Q: What are the target and the starting binder?

A: The target is a DUF2726 domain-containing protein from Pseudomonadota, or possibly one domain of it: MSRIRFETQPLLNKSEFQVLVIIAKVARDLNAGFRVMAQTSLGEILRPKPGIWETGDDDLAYRSINSKRADFVIVDRLGIAALVVEYQGHGHYQGNAALRDAVKREALTSAGVTMLEVPARYNWDGVAGEAKRILLRHGDRTDGMVRISEKR

The starting design is a 93-residue minibinder: GERRGVPILTDILRSKNPRARRELIEILERFARYASPDQRKIVDRIIKYIRDGDDPLKVLANLDALFSGSDEEERRIVDRFMKEMAKILKRLG

Predicted structure:
Amino acid sequence: MSRIRFETQPLLNKSEFQVLVIIAKVARDLNAGFRVMAQTSLGEILRPKPGIWETGDDDLAYRSINSKRADFVIVDRLGIAALVVEYQGHGHYQGNAALRDAVKREALTSAGVTMLEVPARYNWDGVAGEAKRILLRHGDRTDGMVRISEKR
Amino acid sequence: GERRGVPILTDILRSKNPRARRELIEILERFARYASPDQRKIVDRIIKYIRDGDDPLKVLANLDALFSGSDEEERRIVDRFMKEMAKILKRLG
């Protein structure tokens, strides 16, 4: 007799899953090696830039970003974050949520990673269009060899 | 776009607004009265960074560390000061 000690649960709610569907389709259609990851710690895609932090502040900054998750991260062929997508339909505690959002926003801006914030009520084509625009721009910045002119 | 919404902490820190900085520092000084010695060290760093107009991320990271305490009493105190900070940020935008 087997006993089930754990069961699966959905990683994403319905609205989050729809956002995943949108951005995954964009990444696939661009056919430039973009890959989508969900529920990714910012500490996996960012690090404190060497040489600009006072002693001990780099550890503090890293712990701060490592405790924050991005709903979705799109990485390029080299595994470098090209886009972070945040779905704003999550309820969050007003005080701490605002601070945690500010840390995310500042860290990503500092690293040159665009954050696309998707409101609770969103338009599919709007999200897809913005994601495509950002990813194409990223490809141009990483040199023309990542351009979306590849055969497929 | 849609809503300018509530001013965010980083916008206040970047604006170099002396009134906004003084009000933020006053909140932190009030919190420091209840802080442990270790927490007070963090608060003093935050105040210095605000006065110096330093990188907003230094302020944010230290605030995050200060308020990441896990016990119920510490969280209630943190929530209270976060609410006061939010009111000031909203008013100053």
């Amino acid at each position: 007799m087997s006993r089930i000690r754990f069961e699966t649960q959905p990683l994403l709610n319905k609205s989050e899953f729809q956002v995943l569907v949108i951005i995954a389709k964009v990444a696939r259609d661009l056919n430039a090696g973009f890959r989508v990851m969900a529920q990714t710690s910012l500490g996996e895609i960012l690090r404190p830039k060497p040489g600009i932090w006072e002693t001990g502040d780099d550890d503090l900054a890293y712990r701060s970003i490592n405790s924050k998750r991005a709903d979705f991260v799109i990485v390029d062929r080299l595994g470098i974050a090209a886009l972070v997508v945040e779905y704003q339909g999550h309820g969050h505690y007003q005080g701490n949520a605002a601070l945690r959002d500010a840390v995310k926003r500042e860290a990503l801006t500092s690293a040159g990673v665009t954050m696309l914030e998707v409101p609770a009520r969103y338009n599919w084509d709007g999200v897809a269009g913005e994601a495509k625009r950002i990813l194409l721009r990223h490809g141009d910045r990483t040199d023309g060899m990542v351009r979306i002119s590849e055969k497929r | 776009g849609e809503r300018r919404g509530v001013p965010i902490l980083t916008d206040i820190l970047r604006s170099k607004n002396p009134r906004a900085r003084r009000e933020l520092i006053e909140i932190l000084e009030r919190f420091a009265r209840y802080a442990s010695p270790d927490q007070r060290k963090i608060v003093d760093r935050i105040i210095k960074y605000i006065r110096d107009g330093d990188d907003p991320l230094k302020v944010l990271a230290n605030l995050d560390a200060l308020f990441s305490g896990s016990d119920e009493e510490e969280r209630r105190i943190v929530d209270r000061f976060m609410k006061e900070m939010a009111k000031i940020l909203k008013r100053l935008g």

Q: Where does the binder sit?

A: Its fourth helix lies against a mostly helical surface, including the target's W53, L60, L99 and V103. Around these nonpolar residues are the target's acidic E54, D57 and E106 and basic K68. All structures here are modelled, and every verdict on binding is a computed prediction, not a measurement.

Q: What does the first trial, A61M in the binder's fourth helix, do?

A: It is predicted to bind better and becomes the best design so far. Alanine only grazes the target's L60, A61 and S64, whereas methionine settles against its W53, A61, S64 and V103. The longer, flexible side chain probably fills space that alanine leaves empty.

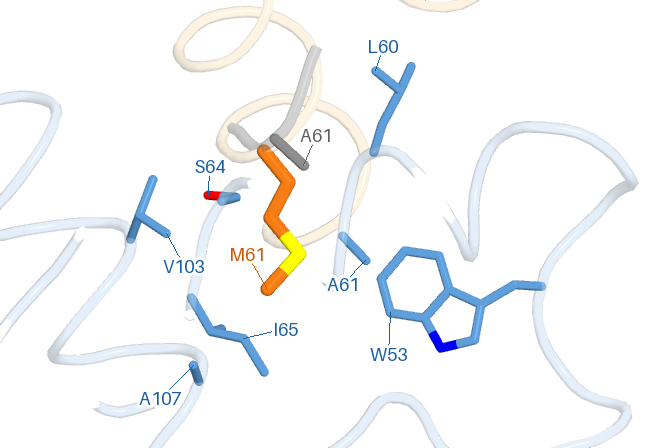
A61M among target residues including W53, A61, S64 and V103, with the old side chain gray, the new one orange and the target's residues blue. Dashes in these pictures mark polar contacts in a single prediction; the text counts only contacts that most of the models share.

Q: And E2M, in the binder's opening loop?

A: Predicted binding improves, so the mutation is kept. Glutamate has no lasting contact, and methionine merely brushes the target's A98. Elsewhere, binder F67 gains contact with target G95, while binder L57 loses target A107. These small changes do not clearly explain the gain.

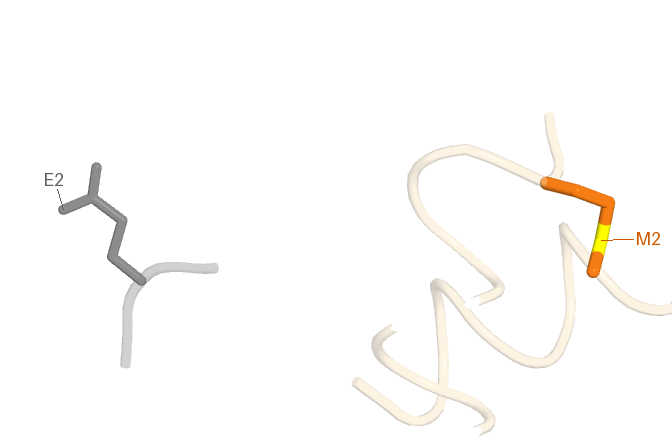
E2M, with the old binder laid onto the new pose and no target residue near enough to draw.

Q: What happens with M61W?

A: This design is predicted to bind far worse, and M61 stays. Methionine fits among the target's W53, L60, A61, S64 and V103, but with tryptophan the binder cannot be placed reliably. The rigid double ring is probably too bulky for the space.

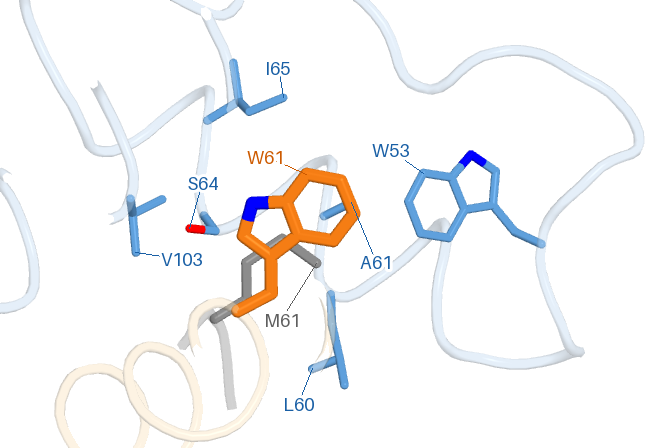
M61W with target W53, L60, A61, S64, I65 and V103.

Q: How about K87E, in the fifth helix?

A: The prediction is about the same, so the mutation is not kept. Neither side chain holds a contact with the target, which may be why reversing the charge matters so little.

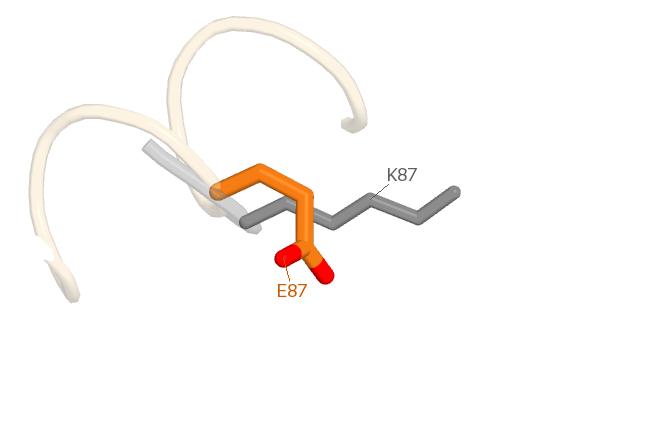
K87E, with no target residue near enough to draw.

Q: What comes of M61A/F67W, both in the fourth helix?

A: The pair is predicted to bind worse and is dropped. Alanine retains only the target's A61 from methionine's contacts, and tryptophan touches target N96 but loses G95. Binder K48 also loses its salt bridge to target E54. Removing methionine is the likely cost, given the first trial, though the mutations are not separated here.

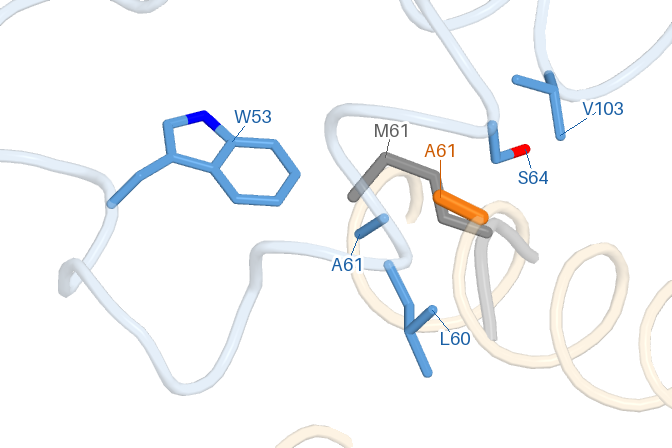
M61A with target W53, L60, A61, S64 and V103.

Q: And R45K/D64E, in the third and fourth helices?

A: Together they are predicted to bind better, giving a new best design so far. Binder K45 forms a salt bridge with target D57, which arginine hardly reached. Binder E64 keeps aspartate's salt bridge to target K68, adds one to R100 and hydrogen-bonds to S64, giving up contacts with N96 and L99. Both charges are preserved, so better placement may explain the gain, but neither mutation can take the credit alone.

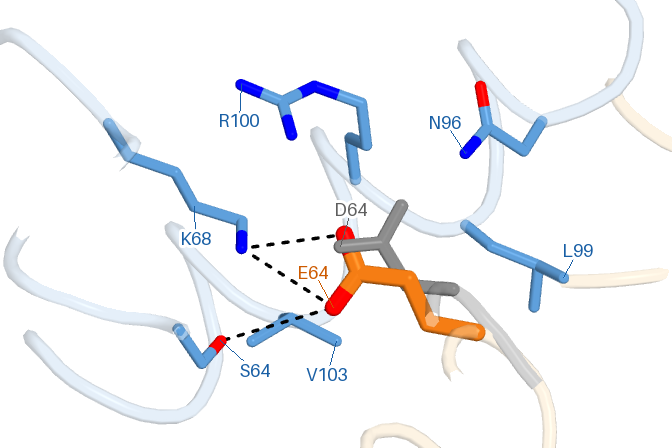
D64E with target residues including S64, K68 and R100.

Q: What about K58V/M61S/N62R, along the fourth helix?

A: Predicted binding is essentially unchanged, and none is kept. Binder S61 trades methionine's broad packing for a hydrogen bond to target S64. Binder V58 still touches target W53 and adds D57, while binder R62 forms a salt bridge with D57, which asparagine only skimmed. Meanwhile, the binder's K45 and K48 lose their salt bridges. Gains and losses appear to cancel.

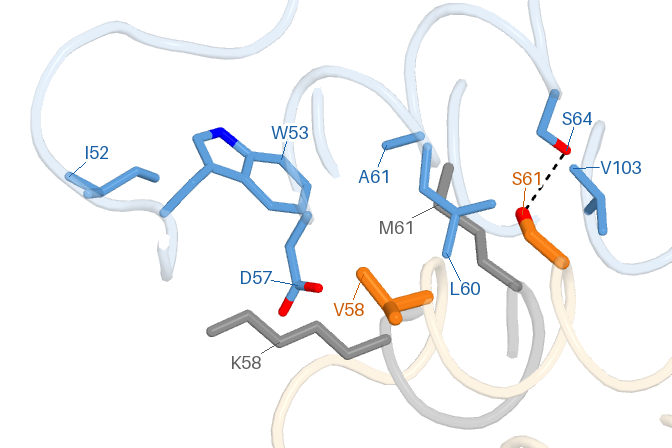
M61S and K58V with target residues including W53, D57 and S64.

Q: How does T10S/I12V/F67Y fare, spanning the first and fourth helices?

A: It is predicted to bind better, and all three are carried forward. Binder S10 hydrogen-bonds to target E106, which threonine only grazed. Position 12 stays out of contact, and binder Y67 keeps target N96 but loses L99. The binder also repositions: its V6 leaves the target's A98 and L99 to lie against M145 and R147, making a backbone-to-backbone hydrogen bond with M145. This pairing with a target strand may contribute, though no single mutation is isolated.

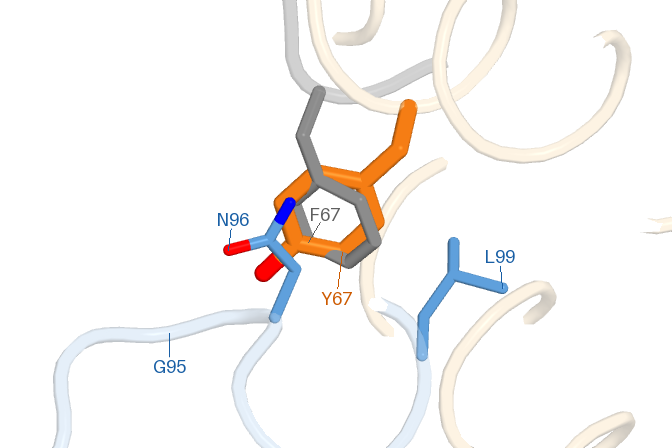
F67Y with target G95, N96 and L99.

Q: What does V6F do in the opening loop?

A: It makes no real difference to predicted binding, so valine stays. Phenylalanine keeps valine's contacts with the target's M145 and R147 and also reaches R105, E117 and V146. Both residues make the backbone hydrogen bond, which may matter more than side-chain size.

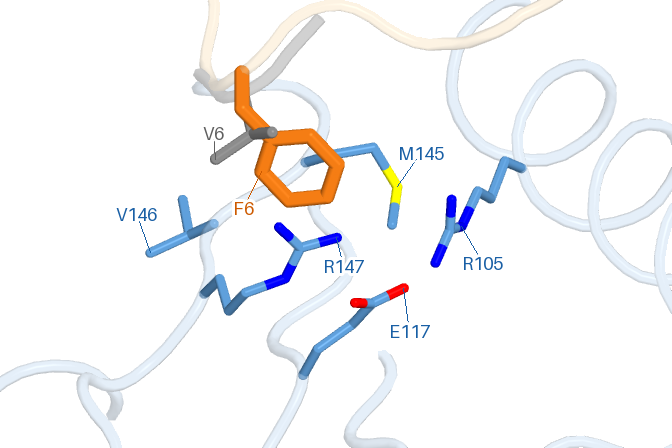
V6F with target R105, E117, M145, V146 and R147.

Q: And S10V, in the first helix?

A: That is predicted to bind worse, and serine stays. Valine has no hydroxyl to donate a hydrogen bond to target E106 and scarcely meets it. The binder moves, and its V6 comes off the target's M145 and R147. The lost hydrogen bond may be what unsettles this arrangement.

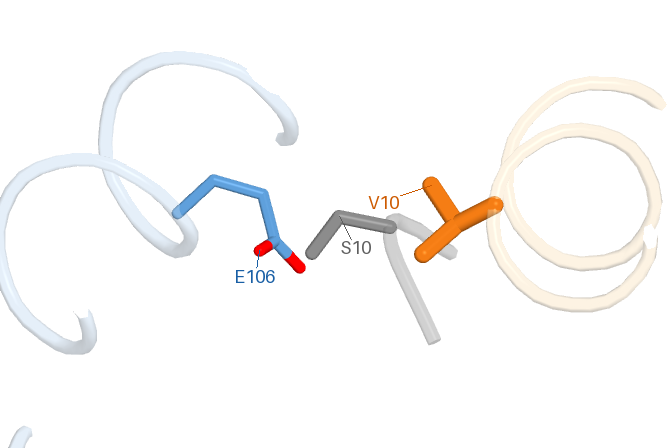
S10V beside target E106.

Q: What about S10G/A65S?

A: Binding is again predicted to be worse, so both are discarded. Binder S65 touches target L60 just as alanine does, but glycine cannot make serine's hydrogen bond to target E106. The binder shifts and loses the strand pairing. Position 10 is the likelier cause, and smallness alone seems insufficient there.

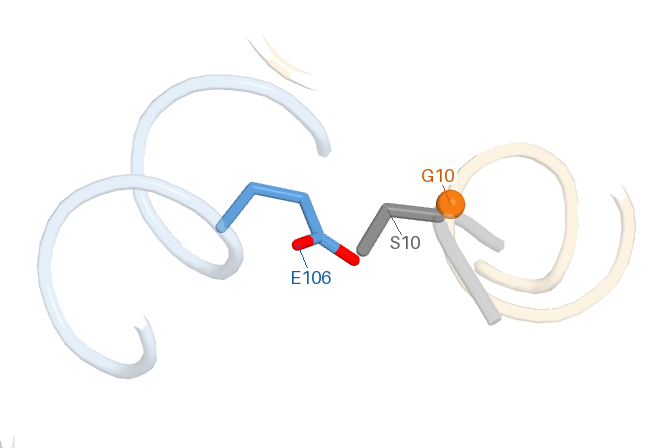
S10G beside target E106.

Q: What follows from M82N, in the fifth helix?

A: The design is predicted to bind far worse, and methionine is retained. Binder M82 rests against target L99, whereas the shorter, polar asparagine makes no lasting contact. The binder changes position and its V6 leaves the strand. Methionine may both cover L99 and support the binder's own helix packing.

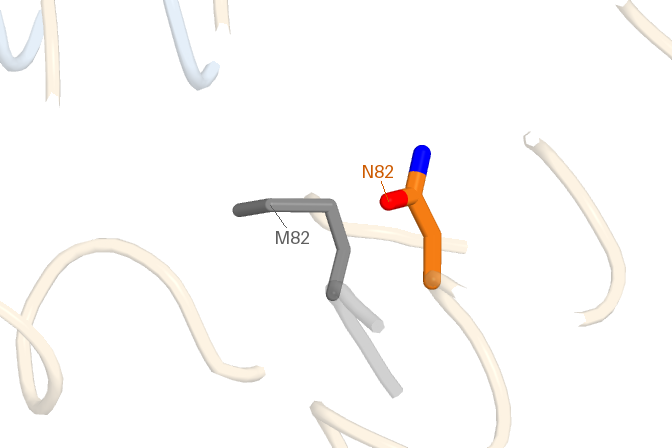
M82N, with the old binder laid onto the new pose and no target residue near enough to draw.

Q: And S10D?

A: Far worse binding is predicted, so it is rejected. Aspartate still touches target E106, but replaces serine's hydrogen bond with a negative charge beside another negative charge. The binder shifts and the strand pairing disappears. Repulsion plausibly explains why this costs more than valine does.

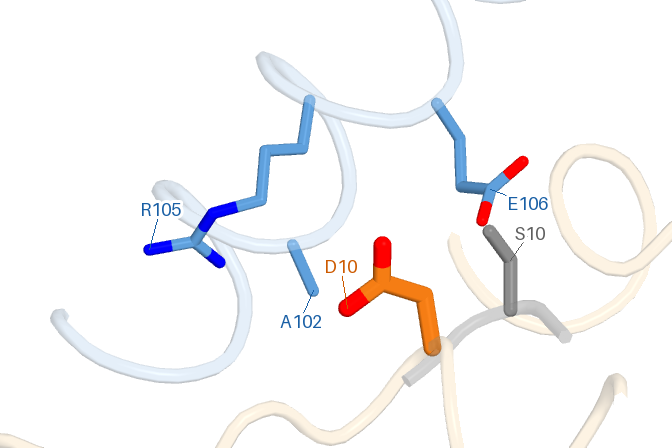
S10D with target A102, R105 and E106.

Q: How does R3Q/M61I/L63F turn out?

A: It is predicted to bind far worse, and none of it is kept. In the opening loop, binder Q3 removes a positive charge near target R133 and brushes A98. Binder I61 keeps the target's L60, A61 and V103 but loses W53 and S64, while binder F63 meets target L99 as leucine does. The binder moves and the strand pairing is lost. Isoleucine's shorter, branched shape or phenylalanine's bulk could be responsible.

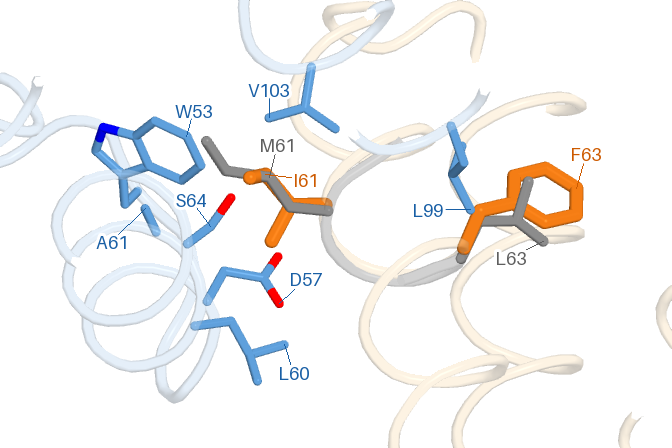
M61I and L63F with target residues including W53, L60, S64, L99 and V103.

Q: What about S10T/L63F?

A: This pair is also predicted to bind far worse, leaving the best design so far in place. Threonine touches target E106 without serine's hydrogen bond, despite having a hydroxyl, perhaps because its methyl group restricts its orientation. Binder F63 still meets target L99, but the binder shifts and V6 leaves the strand. L63F appears in both this trial and the previous one, which makes it suspect, though it is never tried alone.

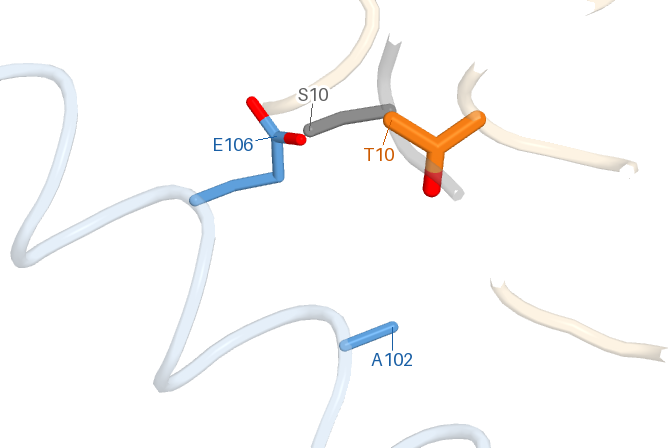
S10T with target A102 and E106.

Q: And Y67W, in the fourth helix?

A: Predicted binding stays about level, so tyrosine remains. Tryptophan keeps the contact with target N96 and adds G95, suggesting room for a larger ring but little reward. That also points toward M61A as the cost in the earlier M61A/F67W trial, although the surrounding design has since changed.

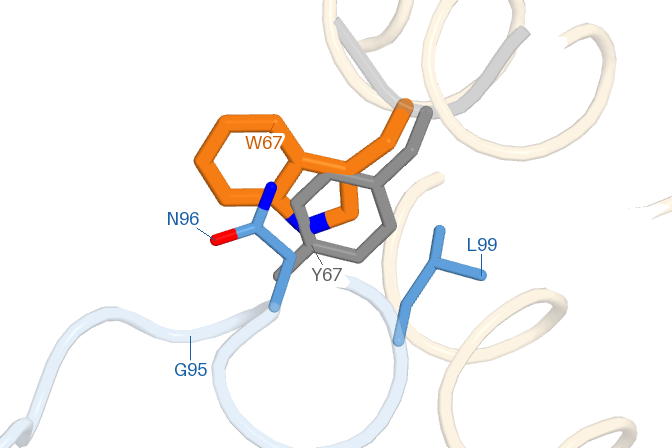
Y67W with target G95, N96 and L99.

Q: Which design is best overall?

A: The one reached in the eighth trial, which is predicted to bind far better than the start and has a confidently modelled interface. It carries E2M/T10S/I12V/R45K/A61M/D64E/F67Y: GMRRGVPILSDVLRSKNPRARRELIEILERFARYASPDQRKIVDKIIKYIRDGDDPLKVLMNLEALYSGSDEEERRIVDRFMKEMAKILKRLG

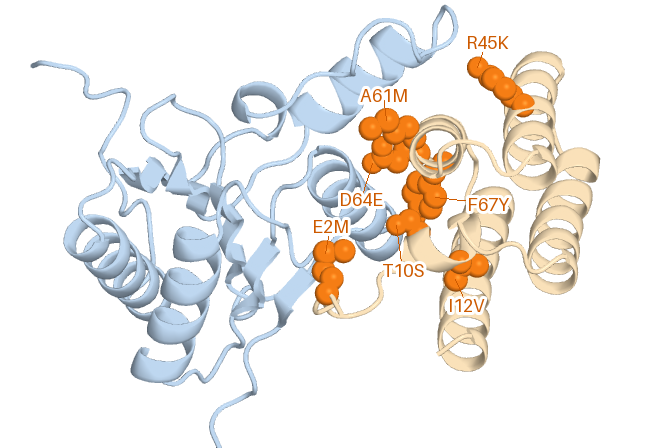
The whole final complex, with the target pale blue, the binder pale orange and side chains that differ from the start as orange spheres.

Q: What does this target want from a binder?

A: The predictions favor a closely fitted nonpolar center. Methionine suits binder position 61, among the target's W53, L60, A61, S64 and V103, and position 82, against target L99. The binder's leucines at 57, 60 and 63 complete that surface.

Around it, they favor well-placed polar partners: serine at binder position 10 and arginine at 14 for target E106, lysine at 45 for target D57, and glutamate at 64 for target S64 and K68, though K45 and E64 arrive only as a pair. They also favor keeping the backbone of binder V6 paired with target M145. Larger rings at binder positions 6 and 67 are tolerated but bring no predicted gain.

The predictions argue against tryptophan or alanine at binder position 61, asparagine at 82, and losing the hydrogen bond at 10, especially to an acidic side chain. Less certainly, they disfavor phenylalanine at 63.